# A nanobody against a grapevine glutaredoxin domain-containing protein

The surface that this nanobody covered, on a glutaredoxin domain-containing protein from Vitis, was built from strands, helices and short loops. Isoleucine, alanine and leucine side chains gave it a nonpolar patch, bordered by lysines and an aspartate. One helix added a cluster of acidic residues, and a nearby loop carried an arginine.

Target sequence: MKCGITLTLFVLTASLCLPSSAAADHSSSDAAADFVKKTISSHKIAIFSKSYCPYCKRAKAVFKELNQVPYVVELDQREDGWNIQDALSGMVGRRTVPQVFINGKHIGGSDDTVEAYQSGDLAKLLGIAEEDSDDL

Starting nanobody: QVQLQESGGGLVQPGGSLRLSCAASGDVSSIFQIGWYRQSPGKQRELVATIFRSGSTNHVYSVKGRFTISRENAKNAWYLQMNSLKPEDTGVYYCHAMLLSGSSSWGQGTQVTVSS

Computed backbone of the complex, before any changes:
């Protein structure tokens, strides 16, 4: 490593590091949007939630009934929770919680999730529905 | 497979109104969500409004109170009523269907131009 050689050139390397540091401080809204996109793409089921919210608890209970384990982001338990909620609202057009995603696709909030469960649509979206046999 | 056809775009003056239509054909019973998206020149395609099979709707903040997504079940058609149009609303508007299979379909888009 040429660390000893670059020590006196730290002005240049500090400048290169400053752009990286400035990019890290660029915008908390950009970081929140990236977090949302990564979360929904990395997990079969993602729920953006608040831990005290009855609607959020109802949505989680639906997945428990289906023996599914969602990845849950509790916005009220994060310092960046407001930024994440703001980024979500720009992506899905709602600021409410919960917001539910399956395989990267927005399924809706609590009422949408419950209705999808009751109709059998949710099992289809999860890929766990029995085949449509159309008994004759 | 679902096919979507948009219509109703055009040139309108600021403050004017347009109604976009999205007609669906094929396996329309498999549609879980319909959305309207728009793409302004040099920008990424962005959400405008969605409607779920349940009938619940979402509108992004920039259009809330001005645009209304709706469905006419008898016609397998969805609409975007656009009121109080602004130059910033100019773009290509796309109808999007998310299916129960998890796949998506897009229409070809309809141009909306808001200019005096």
């Amino acid at each position: 490593m040429k660390c000893g050689i670059t020590l006196t050139l730290f002005v240049l390397t500090a400048s290169l590091c400053l752009p990286s540091s400035a990019a890290a401080d660029h915008s908390s809204s950009d970081a929140a949007a990236d977090f949302v996109k990564k979360t929904i793409s990395s997990h079969k089921i993602a729920i953006f939630s608040k831990s005290y919210c009855p609607y959020c608890k109802r949505a989680k209970a639906v997945f428990k009934e289906l023996n599914q384990v969602p990845y849950v982001v509790e916005l009220d338990q994060r310092e960046d929770g407001w930024n994440i909620q703001d980024a979500l609202s720009g992506m899905v057009g709602r600021r409410t919680v919960p917001q539910v995603f399956i395989n990267g696709k927005h399924i809706g909030g609590s009422d949408d999730t419950v209705e999808a469960y009751q109709s059998g649509d949710l099992a289809k979206l999860l890929g766990i529905a029995e085949e449509d046999s159309d008994d004759l | 497979q679902v096919q979507l056809q948009e219509s109703g775009g055009g040139l309108v003056q600021p403050g004017g109104s347009l109604r976009l239509s999205c007609a669906a054909s094929g396996d329309v019973s498999s549609i879980f969500q319909i959305g309207w998206y728009r793409q302004s020149p040099g920008k990424q395609r962005e959400l405008v409004a969605t409607i779920f099979r349940s009938g619940s709707t979402n509108h992004v903040y920039s259009v809330k109170g001005r645009f209304t997504i709706s469905r006419e079940n008898a016609k397998n058609a969805w609409y975007l009523q656009m009121n109080s149009l602004k130059p910033e609303d100019t773009g290509v508007y796309y109808c999007h269907a998310m299916l129960l299979s998890g796949s998506s379909s897009w229409g070809q888009g309809t141009q909306v131009t808001v200019s005096s």

Every structure here was a computer model, and every effect on binding was calculated from such models rather than measured. Residues are numbered sequentially along each chain, not by an antibody scheme.

In the starting nanobody, F32 of CDR1 rested on the target's I107, A116 and L125. In CDR2, F52 lay along target residues H106 to G108, R53 formed a salt bridge with target D121, and S54 and S56 hydrogen-bonded to target D112. CDR3 set M98 against the target's K105, and L100 against its D121 and L125. Each variant was compared with the reference, the best design up to that point.

## S54H/M98D

Predicted binding was weaker with S54H/M98D. In CDR2, histidine leaned on the target's D112 and E115 but gave up serine's hydrogen bond to D112. In CDR3, aspartate touched target K105 as methionine had, without forming a salt bridge. The lost bond or the cost of stripping water from an unpaired charge may have been responsible.

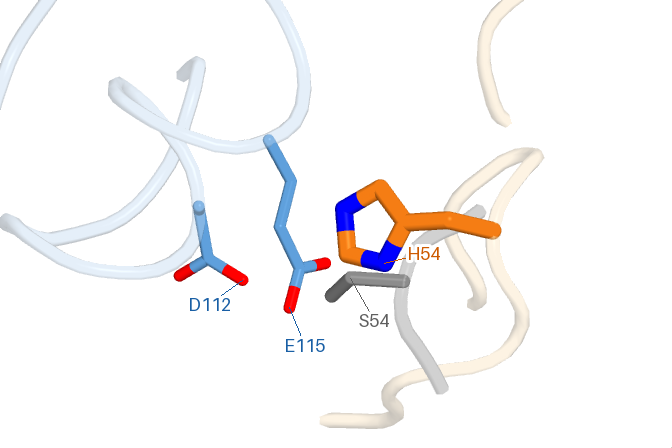
S54H beside target D112 and E115, with the old side chain gray, the new one orange and the target's residues blue. Here and below, any dashes link polar atoms that lie close in one sampled model; the text counts only contacts that most of the models share.

## F52I/S54R

The CDR2 pair F52I/S54R scored far below the starting design. Isoleucine kept phenylalanine's contact with target D112 but left the strand from H106 to G108. Arginine exchanged serine's bond to target D112 for a salt bridge with E115. Framework contacts also changed, with binder L47 leaving target V92, which suggested that the nanobody had shifted on the surface.

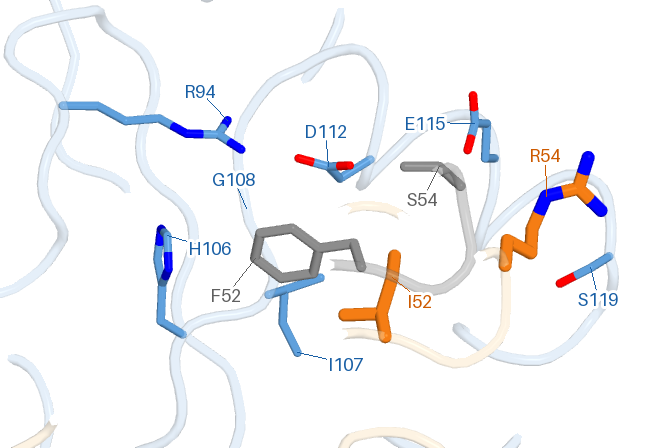
F52I/S54R with the target's H106, I107, G108, D112 and E115.

## G102L

The single CDR3 swap G102L came out ahead in the prediction. Glycine had only grazed target K105, whereas leucine settled against the target's I102, N103, K105 and L125. Binder L100 also gained contact with target K124. The new side chain probably covered nonpolar surface that glycine had left exposed. This variant became the reference.

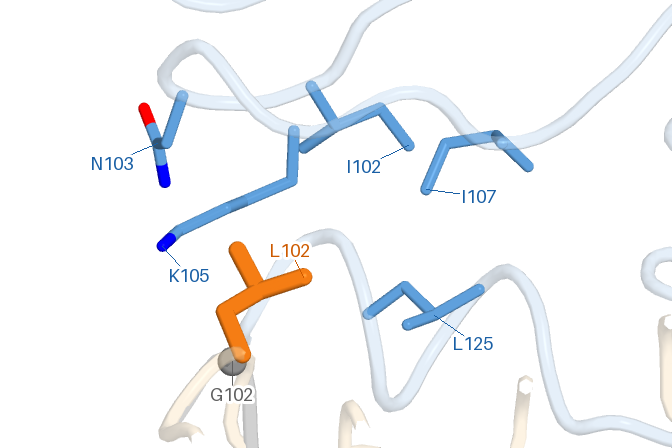
G102L among target residues I102, N103, K105 and L125.

## L100E/L102G

The calculation strongly disfavored L100E/L102G. The variant could not be placed reliably on the target, so its contacts were unknown. In the reference, both CDR3 leucines had touched target L125. Removing them, while putting a negative charge at a position that had faced target D121, plausibly undermined the loop's hold.

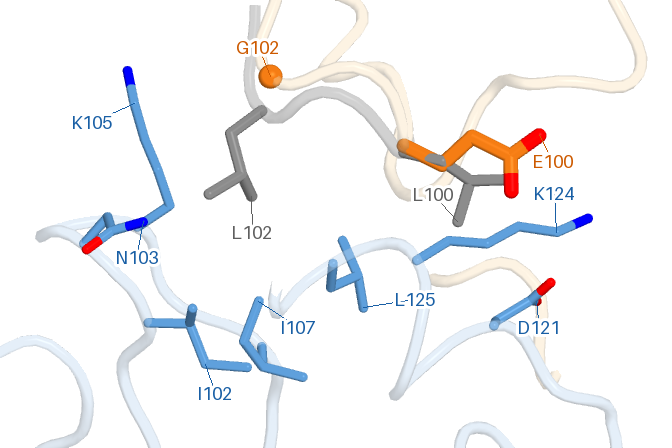
L100E/L102G laid onto the reference pose, near target I102, K105, D121, K124 and L125.

## F52Y/S56R

With F52Y/S56R in CDR2, predicted binding was stronger. Tyrosine stayed against the target's I107 and D112, gave up H106 and G108, and added hydrogen bonds to R94 and the I107 backbone. Binder S56 had hydrogen-bonded to target R94 and D112; arginine instead made salt bridges with the target's D111, D112 and E115. Binder S54 moved its hydrogen bond to target E115.

A long, positive side chain is a natural partner for an acidic cluster, although this comparison could not divide the credit. Both swaps were carried forward.

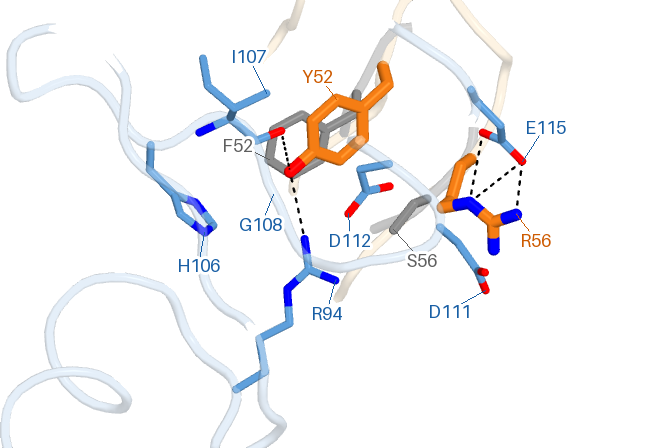
F52Y/S56R with target R94, I107, D111, D112 and E115.

## M98I/L100Q

M98I/L100Q, both in CDR3, fell behind the new reference in the prediction. Isoleucine only brushed target K105, on which methionine had rested. Glutamine hydrogen-bonded to target D121 and stayed against K124, but lost leucine's contact with L125. The added polar bond apparently did not repay the lost packing.

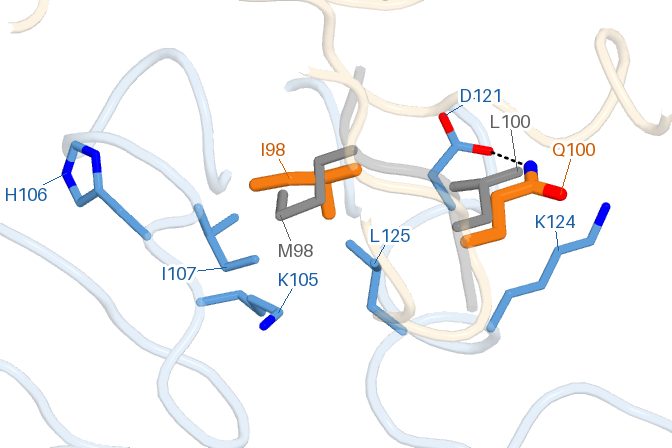
M98I/L100Q beside the target's K105, D121, K124 and L125.

## Y52T/L102Y

Y52T/L102Y was expected to hurt binding greatly. In CDR2, threonine lost tyrosine's hydrogen bonds and hardly reached target D112. In CDR3, the new tyrosine touched target N103 and made a backbone hydrogen bond with K105, but lacked leucine's contacts with the target's I102 and L125. Leaving that nonpolar patch was a plausible cost, though the two swaps were not separated here.

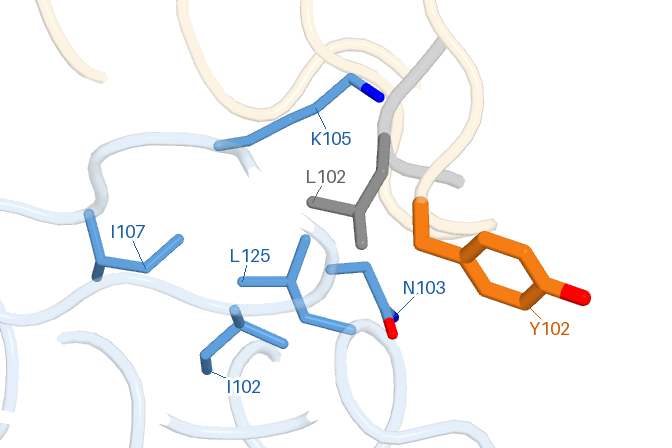
L102Y with target I102, N103, K105 and L125.

## Q33V/M98L

The calculation favored Q33V/M98L. In CDR1, glutamine had skimmed the target's H106 and I107, and valine made no lasting contact. In CDR3, leucine lay against target K105 just as methionine had. The contacts therefore did not explain the gain. Both swaps entered the reference.

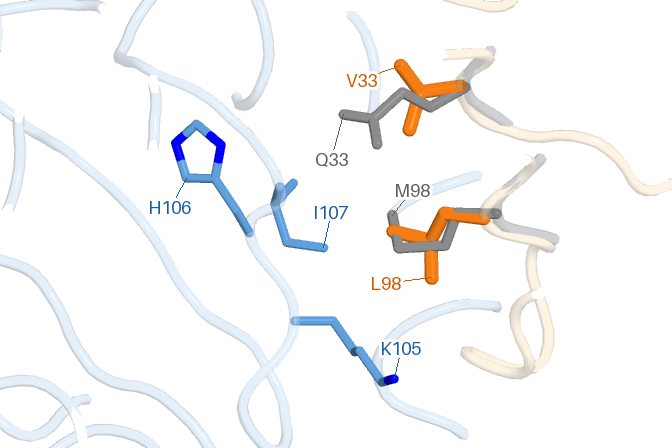
Q33V/M98L near target K105, H106 and I107.

## Y52F/L100I

Predicted binding became much weaker with Y52F/L100I. Phenylalanine lay on the target's I107 and G108, without tyrosine's hydrogen bonds to R94 and the I107 backbone. Isoleucine met the same target residues as leucine: D121, K124 and L125. An aromatic ring lacking its hydroxyl may have suited CDR2 less well, or branching close to the backbone may have strained CDR3, but the contacts did not settle which.

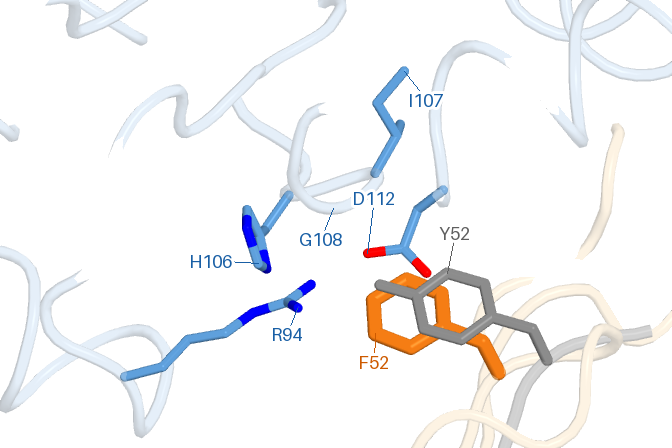
Y52F beside the target's R94, I107 and G108.

## L102W

On its own, L102W scored far below the reference. Tryptophan retained leucine's contacts with the target's I102, N103, K105 and L125, and even added a hydrogen bond to the L125 backbone. Binder L100, however, lost touch with target K124. The bulky ring may have displaced CDR3, although the contacts gave little sign of so large a penalty.

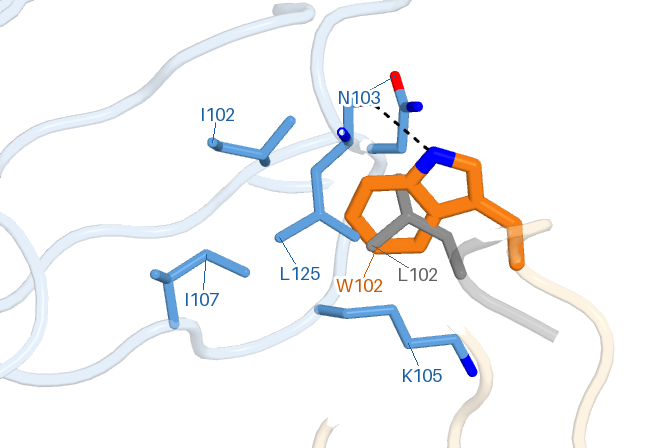
L102W among target I102, N103, K105 and L125.

## F32M

The CDR1 swap F32M came out far behind in the prediction. Phenylalanine had spanned the target's I107, A116, D121 and L125, and with methionine no dependable binding arrangement emerged. Since both residues are nonpolar, the result suggested that this site needed the breadth and rigidity of the ring.

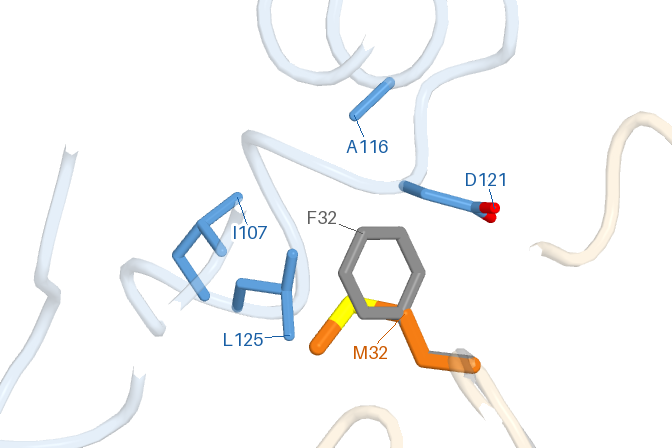
F32M overlaid on the reference pose, with target I107, A116, D121 and L125.

## Y52S

Y52S left predicted binding essentially unchanged. Serine gave up tyrosine's hydrogen bonds and its packing against the target's I107 and D112, and only grazed E115. Elsewhere, binder S104 gained a hydrogen bond to target K105. The contacts did not readily explain this tolerance. It implied that tyrosine was dispensable in this setting, and that the partner swaps may have mattered considerably in earlier pairs involving position 52. The reference kept Y52.

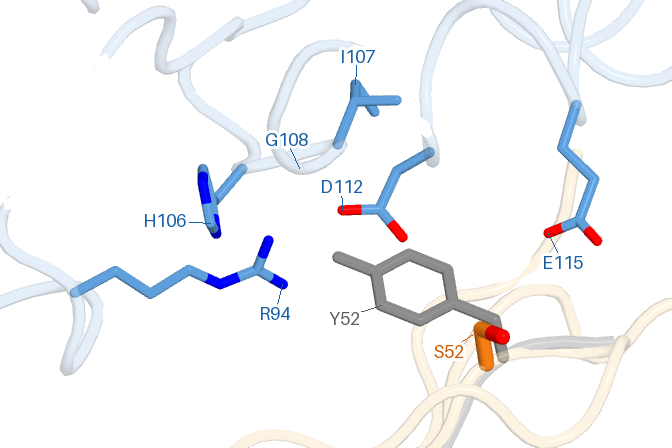
Y52S with target R94, I107, D112 and E115.

## N58R/S104G

N58R/S104G was disfavored by the calculation. In CDR2, asparagine had rested against target R94. Arginine did so too and reached target D112 for a salt bridge, but brought its positive charge close to that of R94. In CDR3, glycine lost serine's faint contact with target K105, while framework L47 came away from target V92. Repulsion between the arginines may have outweighed the new bridge, and glycine may have loosened its loop.

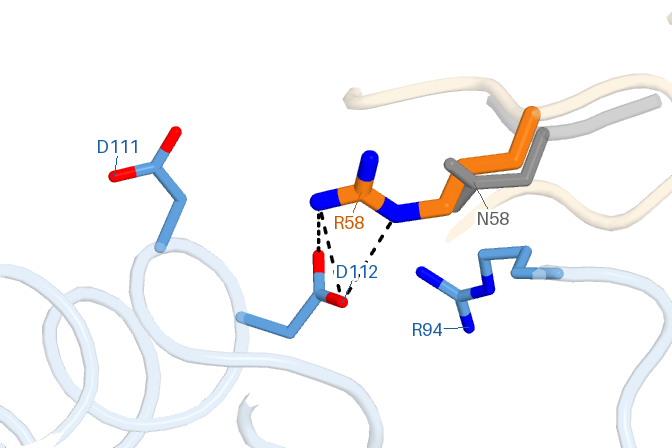
N58R near the target's R94, D111 and D112.

## R53K/S54D

Much weaker binding was predicted for the CDR2 pair R53K/S54D, and the model gave no trustworthy placement. In the reference, R53 had paired with target D121 and S54 had hydrogen-bonded to target E115. Lysine preserved the positive charge, but aspartate would have faced an acidic helix, making repulsion one possible cause.

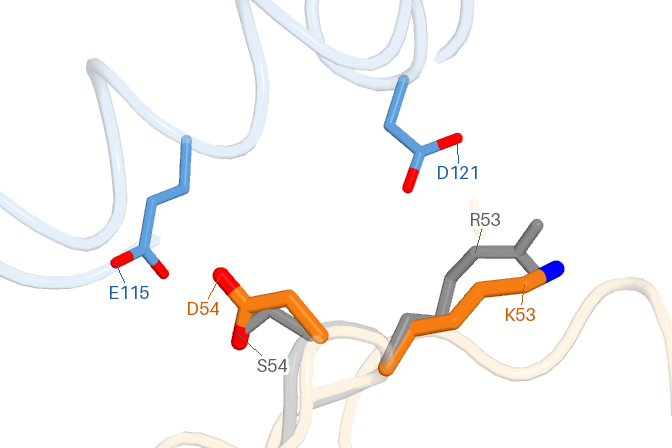
R53K/S54D laid onto the reference pose, beside target E115 and D121.

## R53K/L102H

R53K/L102H scored far below the reference. Lysine kept the salt bridge to target D121 but lacked arginine's packing against it. Histidine stayed on the target's I102, N103 and K105 and bonded to the I102 backbone, yet lost L125. Binder Y52 also lost its bond to target R94. Poorer packing in either CDR2 or CDR3 could have accounted for the drop.

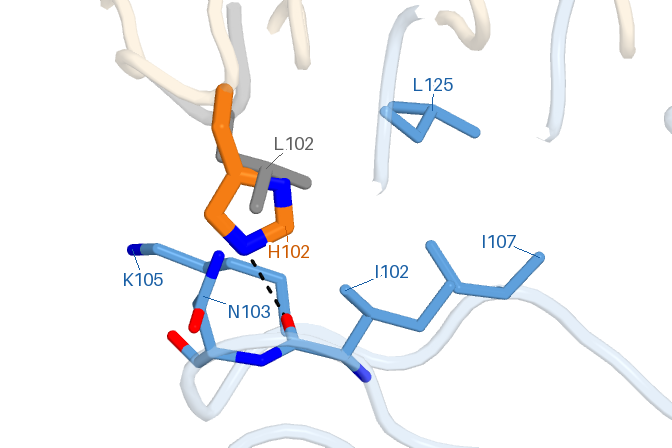
L102H with target I102, N103, K105 and L125.

## L98F/L100R

The CDR3 pair L98F/L100R was expected to hurt binding severely, and its position on the target remained uncertain. Binder L98 had lain against target K105, and L100 against target D121, K124 and L125. Phenylalanine may have been too bulky, while arginine would have brought charge near a lysine and a nonpolar patch, despite the neighboring aspartate.

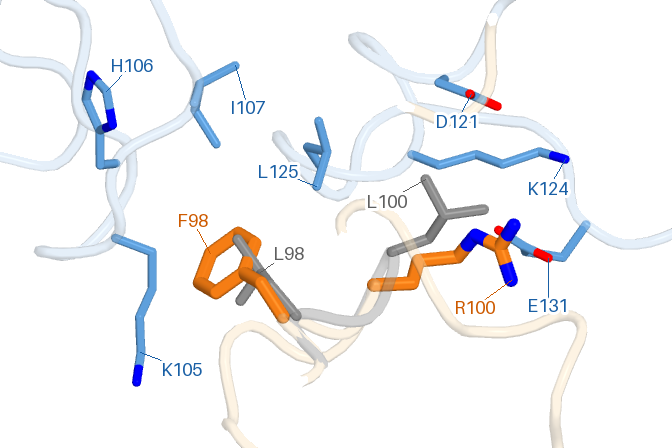
L98F/L100R overlaid on the reference pose, with target K105, D121, K124 and L125.

## The resulting nanobody

The best design combined Q33V/F52Y/S56R/M98L/G102L. Its predicted binding was far stronger than that of the starting nanobody, and its interface was modelled with confidence.

Final sequence: QVQLQESGGGLVQPGGSLRLSCAASGDVSSIFVIGWYRQSPGKQRELVATIYRSGRTNHVYSVKGRFTISRENAKNAWYLQMNSLKPEDTGVYYCHALLLSLSSSWGQGTQVTVSS

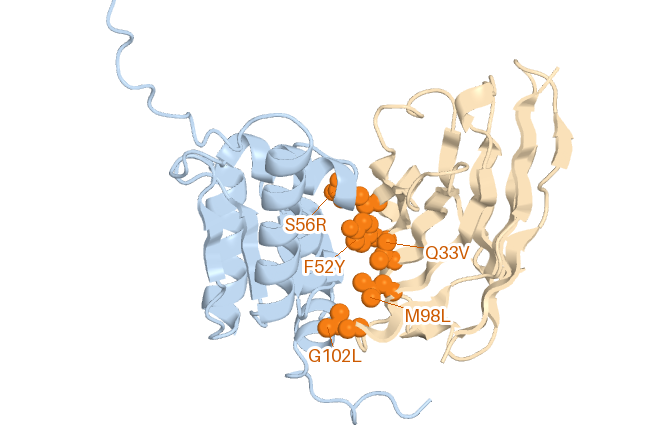
The final complex, with the target pale blue, the nanobody pale orange and the side chains that differ from the start as orange spheres.

## What this target wanted from a binder

The predictions favored closely fitted nonpolar side chains around target L125: phenylalanine at binder position 32 and leucines at 100 and 102. Single swaps gave the clearest evidence, with phenylalanine preferred to methionine at 32, and leucine to both glycine and tryptophan at 102. Every replacement of L100 fell behind, though always alongside another swap.

At the acidic sites, the favored design used binder R56 against the target's D111, D112 and E115, binder R53 against D121, and a small hydrogen-bonding serine at 54. Binder position 52 accepted tyrosine or serine about equally, and V33 and L98 were favored as a pair.

The calculations argued against acidic residues facing the target's carboxylates, arginine beside target R94, and polar or oversized replacements for the CDR3 leucines, although most of this evidence came from paired swaps. An extra hydrogen bond or salt bridge was a poor guide on its own, since several variants gained one and still had weaker predicted binding.